# Designing a minibinder against a CdiI domain protein

The target is a CdiI immunity protein domain-containing protein from Acidobacteriota, possibly a single domain of it.

Target sequence: MLKRRAAVKKRYGRFFDQVSEILFRNDPIGINFEDNTDEYEPEVETILPRLSECNSHEDVLLVVHEEFRKWFNGDAGPRTNYTRISQEIWDAWQRSELKSKTWQ

Its site includes a loop around Ile31, an acidic stretch from Glu39 to Glu45, the aromatic pair Trp71 and Phe72, and the basic residues Arg4 and Arg5. A 72-residue minibinder faces these mainly with its second helix.

Starting binder: QLFAALASGGMSEEELRRRYALAFRSFAELEMEGELTEETIEAMAERVERKYGLPRELVEEIREFFLRRLRQ

Co-folded model of the target and the binder:
């Protein structure tokens, strides 16, 4: 658990925090309470390794929604709730150096 | 239906749903880490009921869900 998250944080660096902030700000499940800004780190942990397989915003949307379904089942809601989230993640991924150097 | 019925007991439905989502994720974390067993499900059920103050009926719903997945 903590070992896997630490490894993902180390591999993705600041990008982990960028995606965490995107998820926290959008709060797609409604679980934020006050200042728990790290609330969505579990979801970031499972999303990031799958980004290297994405070739479009739509691919990111599918990945993000699938991971949220794993974490929350029906409470994840419809895929359309994740359109803005996936666009923000895709834009950040495009700007990162990680896309061209993913090691799989 | 169940959330509405249980929420009338002093907690808003919105807050009850938030706590349910947090409890569900706690079980999902066990599964994601490869730690899902009958024993860890039982321990987690007690933990989430205490931590989130969830009505027992909702905790049992989540418990049964993960027991079924474990046994498939």
């Amino acid at each position: 658990m903590l070992k896997r998250r630490a490894a993902v944080k180390k591999r993705y660096g600041r990008f982990f925090d960028q995606v965490s902030e995107i998820l926290f700000r959008n709060d797609p499940i409604g679980i934020n309470f006050e200042d728990n800004t790290d609330e969505y780190e579990p979801e970031v942990e499972t999303i990031l390794p799958r980004l290297s397989e994405c070739n479009s915003h739509e691919d990111v949307l599918l990945v993000v929604h699938e991971e949220f379904r794993k974490w929350f089942n029906g409470d994840a809601g419809p895929r359309t709730n994740y359109t803005r989230i996936s666009q923000e993640i895709w834009d950040a991924w495009q700007r990162s150096e990680l896309k061209s150097k993913t090691w799989q | 239906q169940l959330f509405a019925a249980l929420a009338s007991g002093g907690m808003s439905e919105e807050e009850l749903r938030r706590r349910y989502a947090l409890a569900f994720r706690s079980f999902a974390e066990l599964e994601m880490e490869g730690e899902l067993t009958e024993e860890t499900i039982e321990a987690m059920a007690e933990r989430v009921e205490r931590k989130y103050g969830l009505p027992r009926e909702l905790v049992e719903e989540i418990r049964e869900f993960f027991l079924r997945r474990l046994r498939q």

All structures here are computed, and every reported effect on binding is a computational prediction, not an experimental measurement. Each mutant is compared with the template, the best design so far. Replacements are always in the binder.

## The face around target Trp71

The first mutant is Leu2→Asn/Met32→Ala. Leu2 has no steady target contact, while Met32 lies against target Lys70 and Trp71 and hydrogen-bonds through its backbone to target Arg4. The pair is disfavored by the calculation. Ala32 keeps only Trp71, and binder Glu33 loses its salt bridge to target Arg4, so a short side chain may leave this end undersupported.

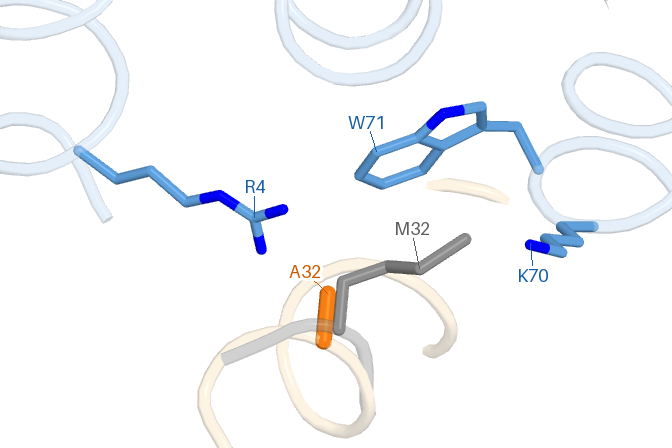
Met32→Ala beside target Arg4, Lys70 and Trp71, with the old side chain gray, the new one orange and target residues blue. Dashes in these pictures mark polar contacts in a single prediction; a bond that most other predictions lack is treated as absent in the text.

In Tyr20→Leu/Phe24→Leu, Tyr20 only grazes target Asp75, but Phe24 rests on target Trp71, Phe72 and Asn73. This mutant underperforms badly in silico. Neither leucine holds a steady contact and the binder shifts, suggesting that leucine cannot stand in for a broad ring.

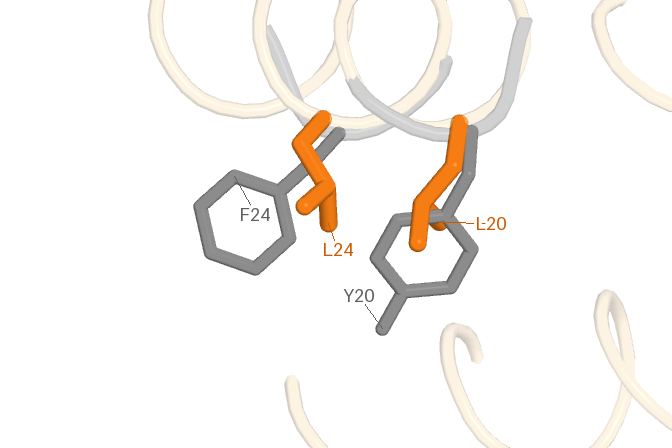
Tyr20→Leu/Phe24→Leu, with the old binder laid onto the new pose and no target residue close enough to draw.

Next comes Ala28→Ser/Glu29→Arg. Both original residues touch target Trp71, and Glu29 also meets target Met1 and pairs with Arg5. The calculation favors this mutant, which becomes the template. Ser28 adds hydrogen bonds to the backbone of target Lys70 and Trp71, while Arg29 forms a salt bridge with target Glu45. Together these plausibly outweigh placing Arg29 near the target's positive Arg5.

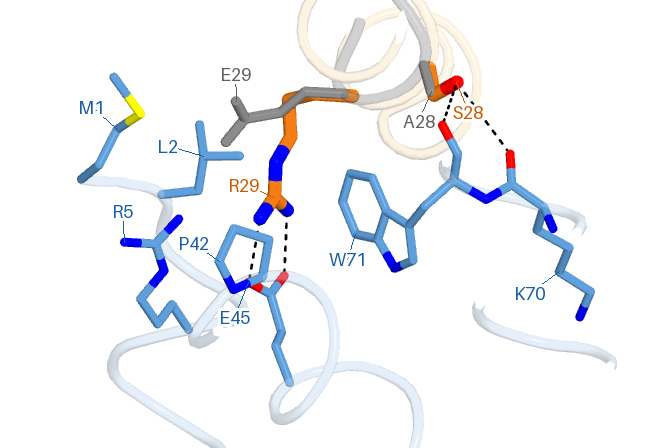
Ala28→Ser/Glu29→Arg among target Arg5, Glu45, Lys70 and Trp71.

## The Ile31 loop and the middle of the site

Arg18→Gln/Phe24→Gln alters residues that rest on target Ile31 and on target Phe72 and Asn73, respectively. It is strongly disfavored by the calculation. No reliable binding arrangement emerges, perhaps because a polar amide substitutes poorly for the ring at 24.

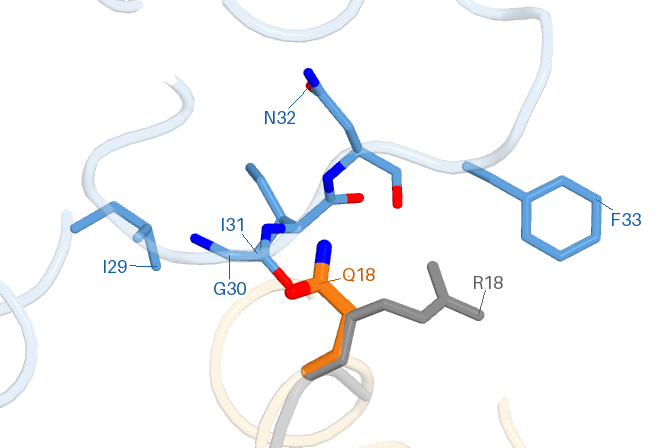
Arg18→Gln, laid onto the earlier pose, beside target Ile29 through Phe33.

Arg18→Gln/Arg50→Glu combines the same replacement at the Ile31 contact with a charge reversal at a residue lacking steady target contact. In silico, it underperforms by a wide margin. Gln18 only brushes target Ile29 and Gly30, and binder Arg29 leaves target Trp71. Glu50 has no steady contact either, so its share in the result is unclear.

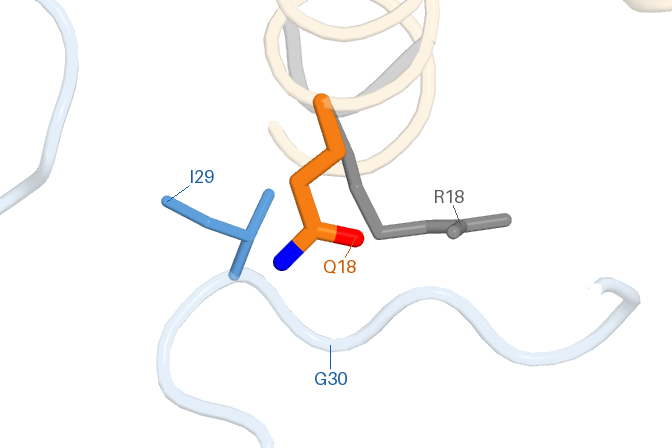
Arg18→Gln near target Ile29 and Gly30, with the old binder laid onto the new pose.

With Arg18→Gln/Ala21→Gln, the second replacement falls on a small residue sitting against target Phe72. The calculation heavily disfavors the pair. Gln18 skims the loop, while Gln21 reaches target Ile29, Ile31, Phe72 and Asp75, hydrogen-bonding to the last. More contact need not mean a better fit: burying an amide among hydrophobic groups may be costly.

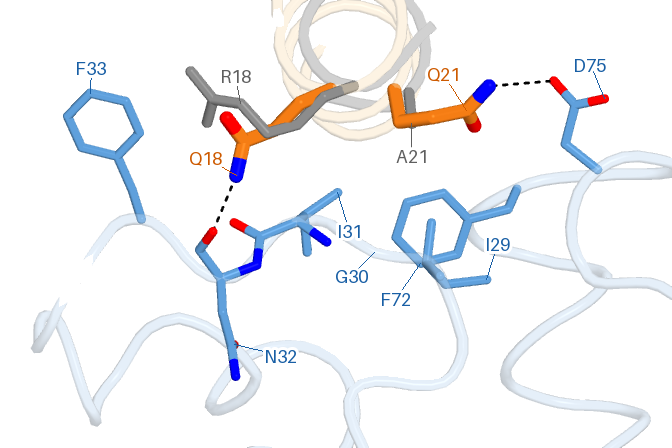
Arg18→Gln/Ala21→Gln with the target's Ile31 loop, Phe72 and Asp75.

Now consider Arg25→Leu/Arg47→Met. Arg47 has no steady target contact. Arg25 forms salt bridges with target Glu39 and Glu43, hydrogen-bonds to the Glu39 backbone, and lies against Pro42, Trp71 and Phe72. The mutant greatly underperforms in silico, and its placement is uncertain. Leucine offers neither charge nor side-chain hydrogen bonds, the likeliest explanation.

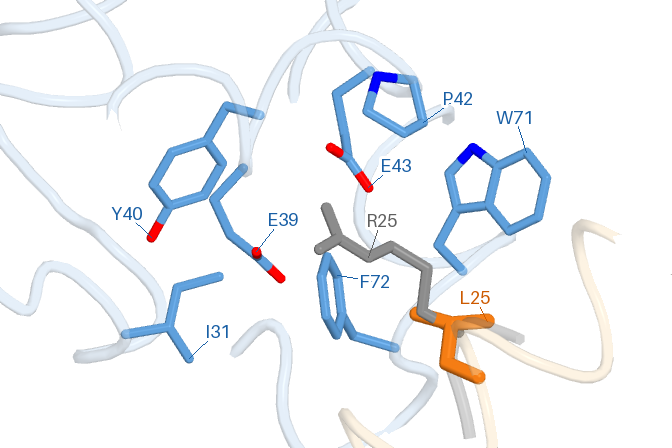
Arg25→Leu among target Glu39, Pro42, Glu43, Trp71 and Phe72.

Phe24→Leu/Arg29→Leu changes the ring on target Phe72 and Asn73 and the arginine contacting target Glu45 and Trp71. It is sharply disfavored by the calculation, with no dependable pose. Losing the ring, the salt bridge or both could be responsible.

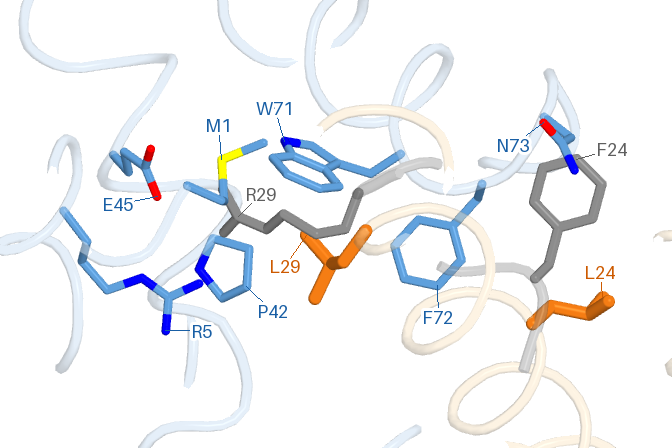
Phe24→Leu/Arg29→Leu with target Glu45, Trp71, Phe72 and Asn73.

## The two ends of the contact helix

In Arg18→Gln/Met32→Ile, the original residues lie on target Ile31 and on target Lys70 and Trp71, respectively. This mutant outperforms the template in silico and takes its place. Gln18 hydrogen-bonds to the backbone of target Gly30 and touches Phe33. Ile32 stays on target Trp71, and binder Glu33 settles against target Arg4. Since Gln18 also appears in strongly disfavored mutants, its value may depend on its partners, and neither replacement can be credited alone.

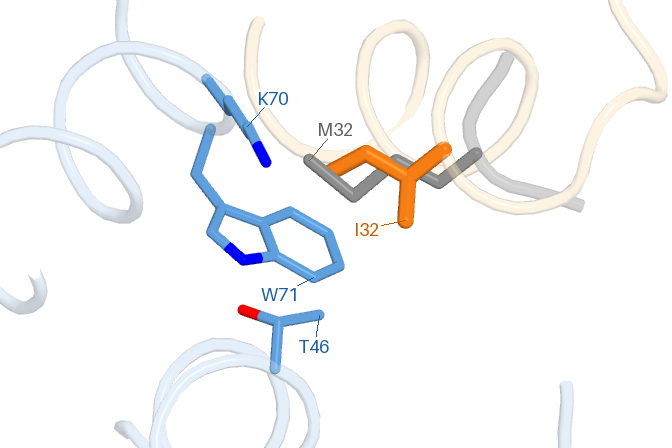
Met32→Ile beside target Thr46, Lys70 and Trp71.

Ser28→Ala/Ile32→Met restores two starting residues. Both current ones touch target Trp71, and Ser28 hydrogen-bonds to the backbone there and at Lys70. The calculation strongly disfavors the reversal. Met32 regains target Lys70, but the serine's hydrogen bonds vanish, as does binder Glu33's salt bridge to target Arg4. These polar losses probably outweigh the extra packing.

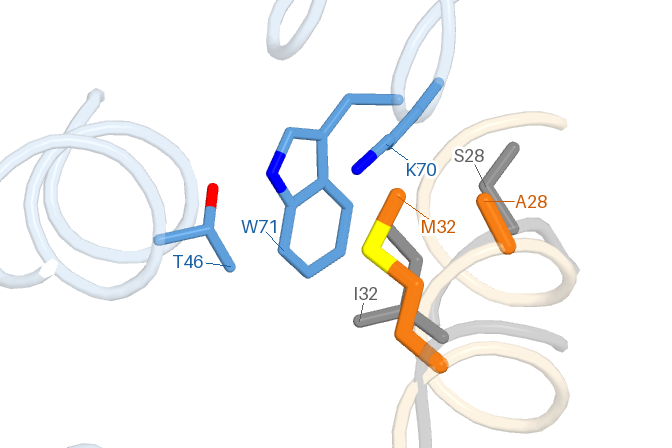
Ser28→Ala/Ile32→Met beside target Thr46, Lys70 and Trp71.

Gln18→Met/Phe24→Leu replaces the glutamine contacting target Gly30 and Phe33, along with the ring on target Phe72 and Asn73. It underperforms severely in silico, and the model cannot place it reliably. Leucine at 24 is again a suspect, though methionine also lacks glutamine's hydrogen-bonding amide.

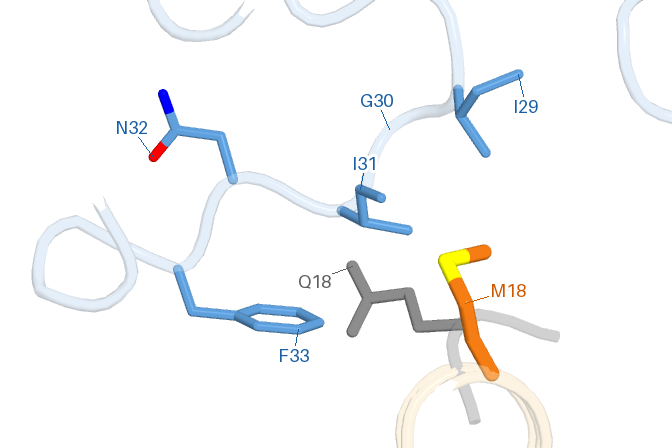
Gln18→Met beside target Ile29 through Phe33.

Gln18→Gly/Glu33→Trp changes the same loop contact and a glutamate that pairs with target Arg4 while lying near Glu45. The mutant is heavily disfavored by the calculation and has no convincing pose. Glycine tends to loosen helices and tryptophan cannot form a salt bridge, so both ends may suffer.

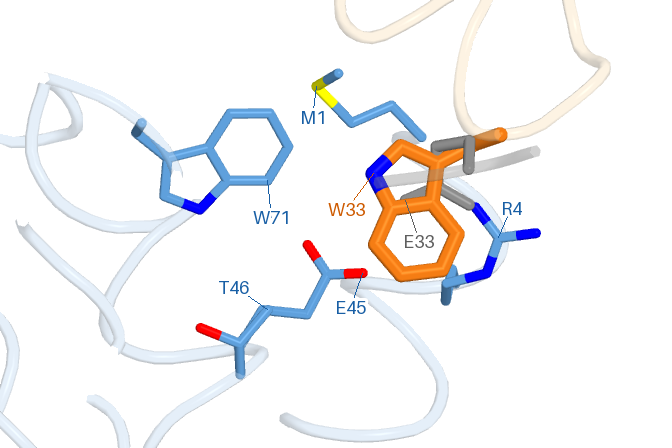
Glu33→Trp among target Met1, Arg4, Glu45 and Trp71.

Leu2→Asn/Arg19→Gly involves two residues without steady target contacts. It outperforms in silico and is carried forward as the template. Neither new residue engages the target, but binder Arg17 now hydrogen-bonds to the backbone of target Ile29 and Gly30. A local adjustment of the helix could allow this, although the contacts do not show how.

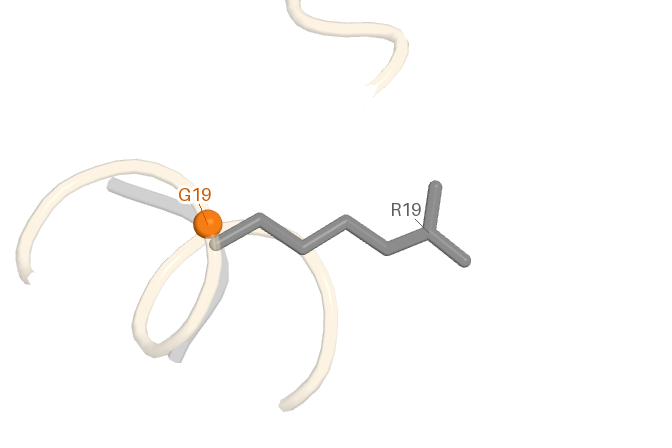
Arg19→Gly, with no target residue close enough to draw.

## The aromatic patch and its charged neighbors

In Phe24→Asp/Phe65→His, Phe24 lies on target Phe72 and Asn73, while Phe65, on the fourth helix, just reaches Asn73. The calculation disfavors this by a large margin. The binder adopts a different pose, with neither new residue in steady contact. A short, charged aspartate seems poorly suited to an aromatic surface.

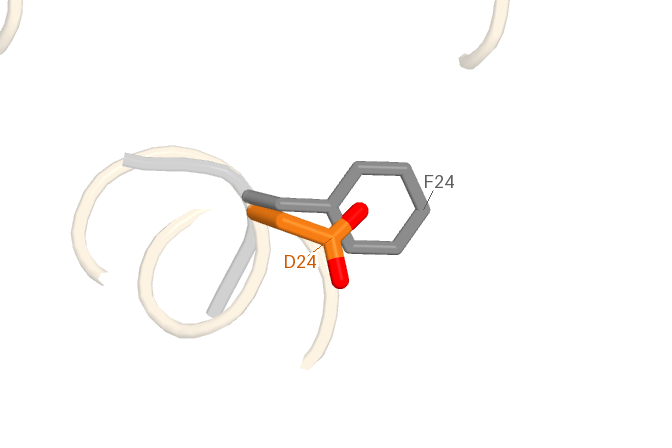
Phe24→Asp, with the old binder laid onto the new pose and no target residue close enough to draw.

Gln18→Leu/Arg29→Val changes the hydrogen-bond partner of target Gly30 and the salt-bridge partner of target Glu45. The result greatly underperforms in silico. Leu18 touches target Ile31 and Val29 touches target Met1 and Trp71, while binder Ala21 leaves target Phe72. Hydrophobic contact apparently fails to repay the lost polar interactions.

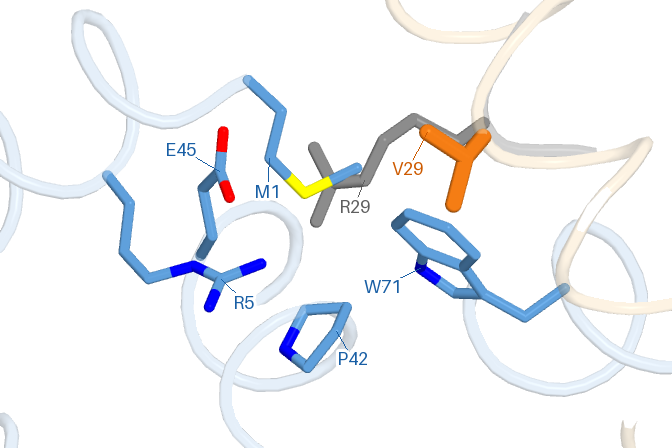
Arg29→Val among target Met1, Arg5, Glu45 and Trp71.

Phe24→Tyr/Arg29→Ala adds a hydroxyl to the ring on target Phe72 and Asn73 and shortens the residue reaching target Glu45. It is strongly disfavored by the calculation. Tyr24 keeps the ring's contacts and adds target Trp71, whereas Ala29 retains only Trp71. The missing salt bridge is a plausible cause, but a cost from the hydroxyl cannot be excluded.

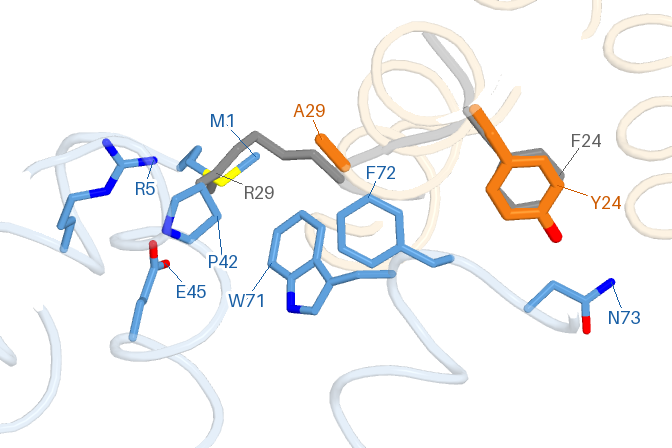
Phe24→Tyr/Arg29→Ala with target Glu45, Trp71, Phe72 and Asn73.

Ile32→Tyr/Glu33→Ile alters neighbors that contact target Trp71 and Arg4, respectively. This mutant underperforms badly in silico, leaving the pose unresolved. Tyrosine may be too bulky here, and isoleucine cannot pair with arginine's charge.

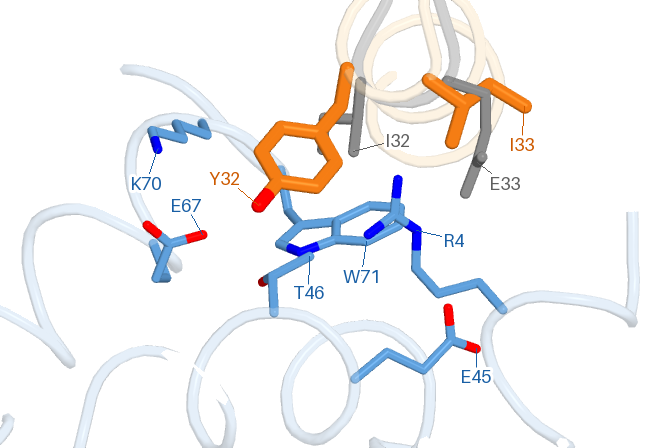
Ile32→Tyr/Glu33→Ile, laid onto the earlier pose, near target Arg4, Glu45, Lys70 and Trp71.

## What the target wants from a binder

The best design carries Leu2→Asn/Arg18→Gln/Arg19→Gly/Ala28→Ser/Glu29→Arg/Met32→Ile. It far outperforms the starting binder in silico, and its interface is predicted with confidence.

Final binder: QNFAALASGGMSEEELRQGYALAFRSFSRLEIEGELTEETIEAMAERVERKYGLPRELVEEIREFFLRRLRQ

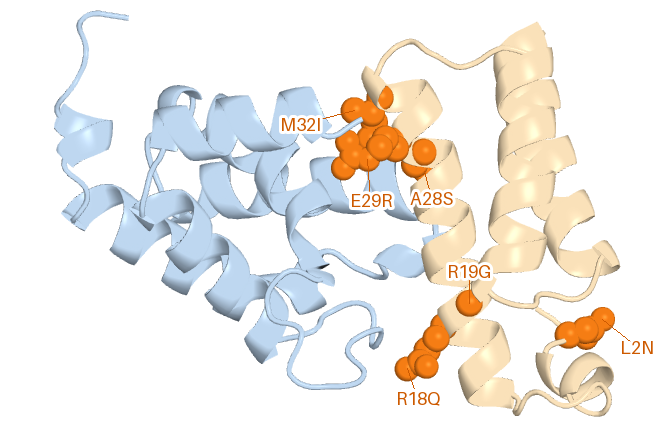
The final complex, with the target pale blue, the binder pale orange and side chains that differ from the start as orange spheres.

The predictions favor one helix that covers the target's aromatic patch and makes polar contacts on either side. In the middle, they favor small Ala21 and aromatic Phe24 against target Phe72, with Arg25 reaching target Glu39 and Glu43. Around target Trp71, they favor Ser28 for backbone hydrogen bonds, compact hydrophobic Ile32, and Arg29 paired with target Glu45. At the ends, binder Glu33 pairs with target Arg4, while binder Arg17 and Gln18 hydrogen-bond to the target's loop backbone and Leu22 rests on its Ile31.

Because replacements come in pairs, these preferences are inferences. The predictions argue against losing the ring at binder position 24, enlarging 21, putting a bulky ring at 32, or trading the charges at 25, 29 and 33 for hydrophobic side chains.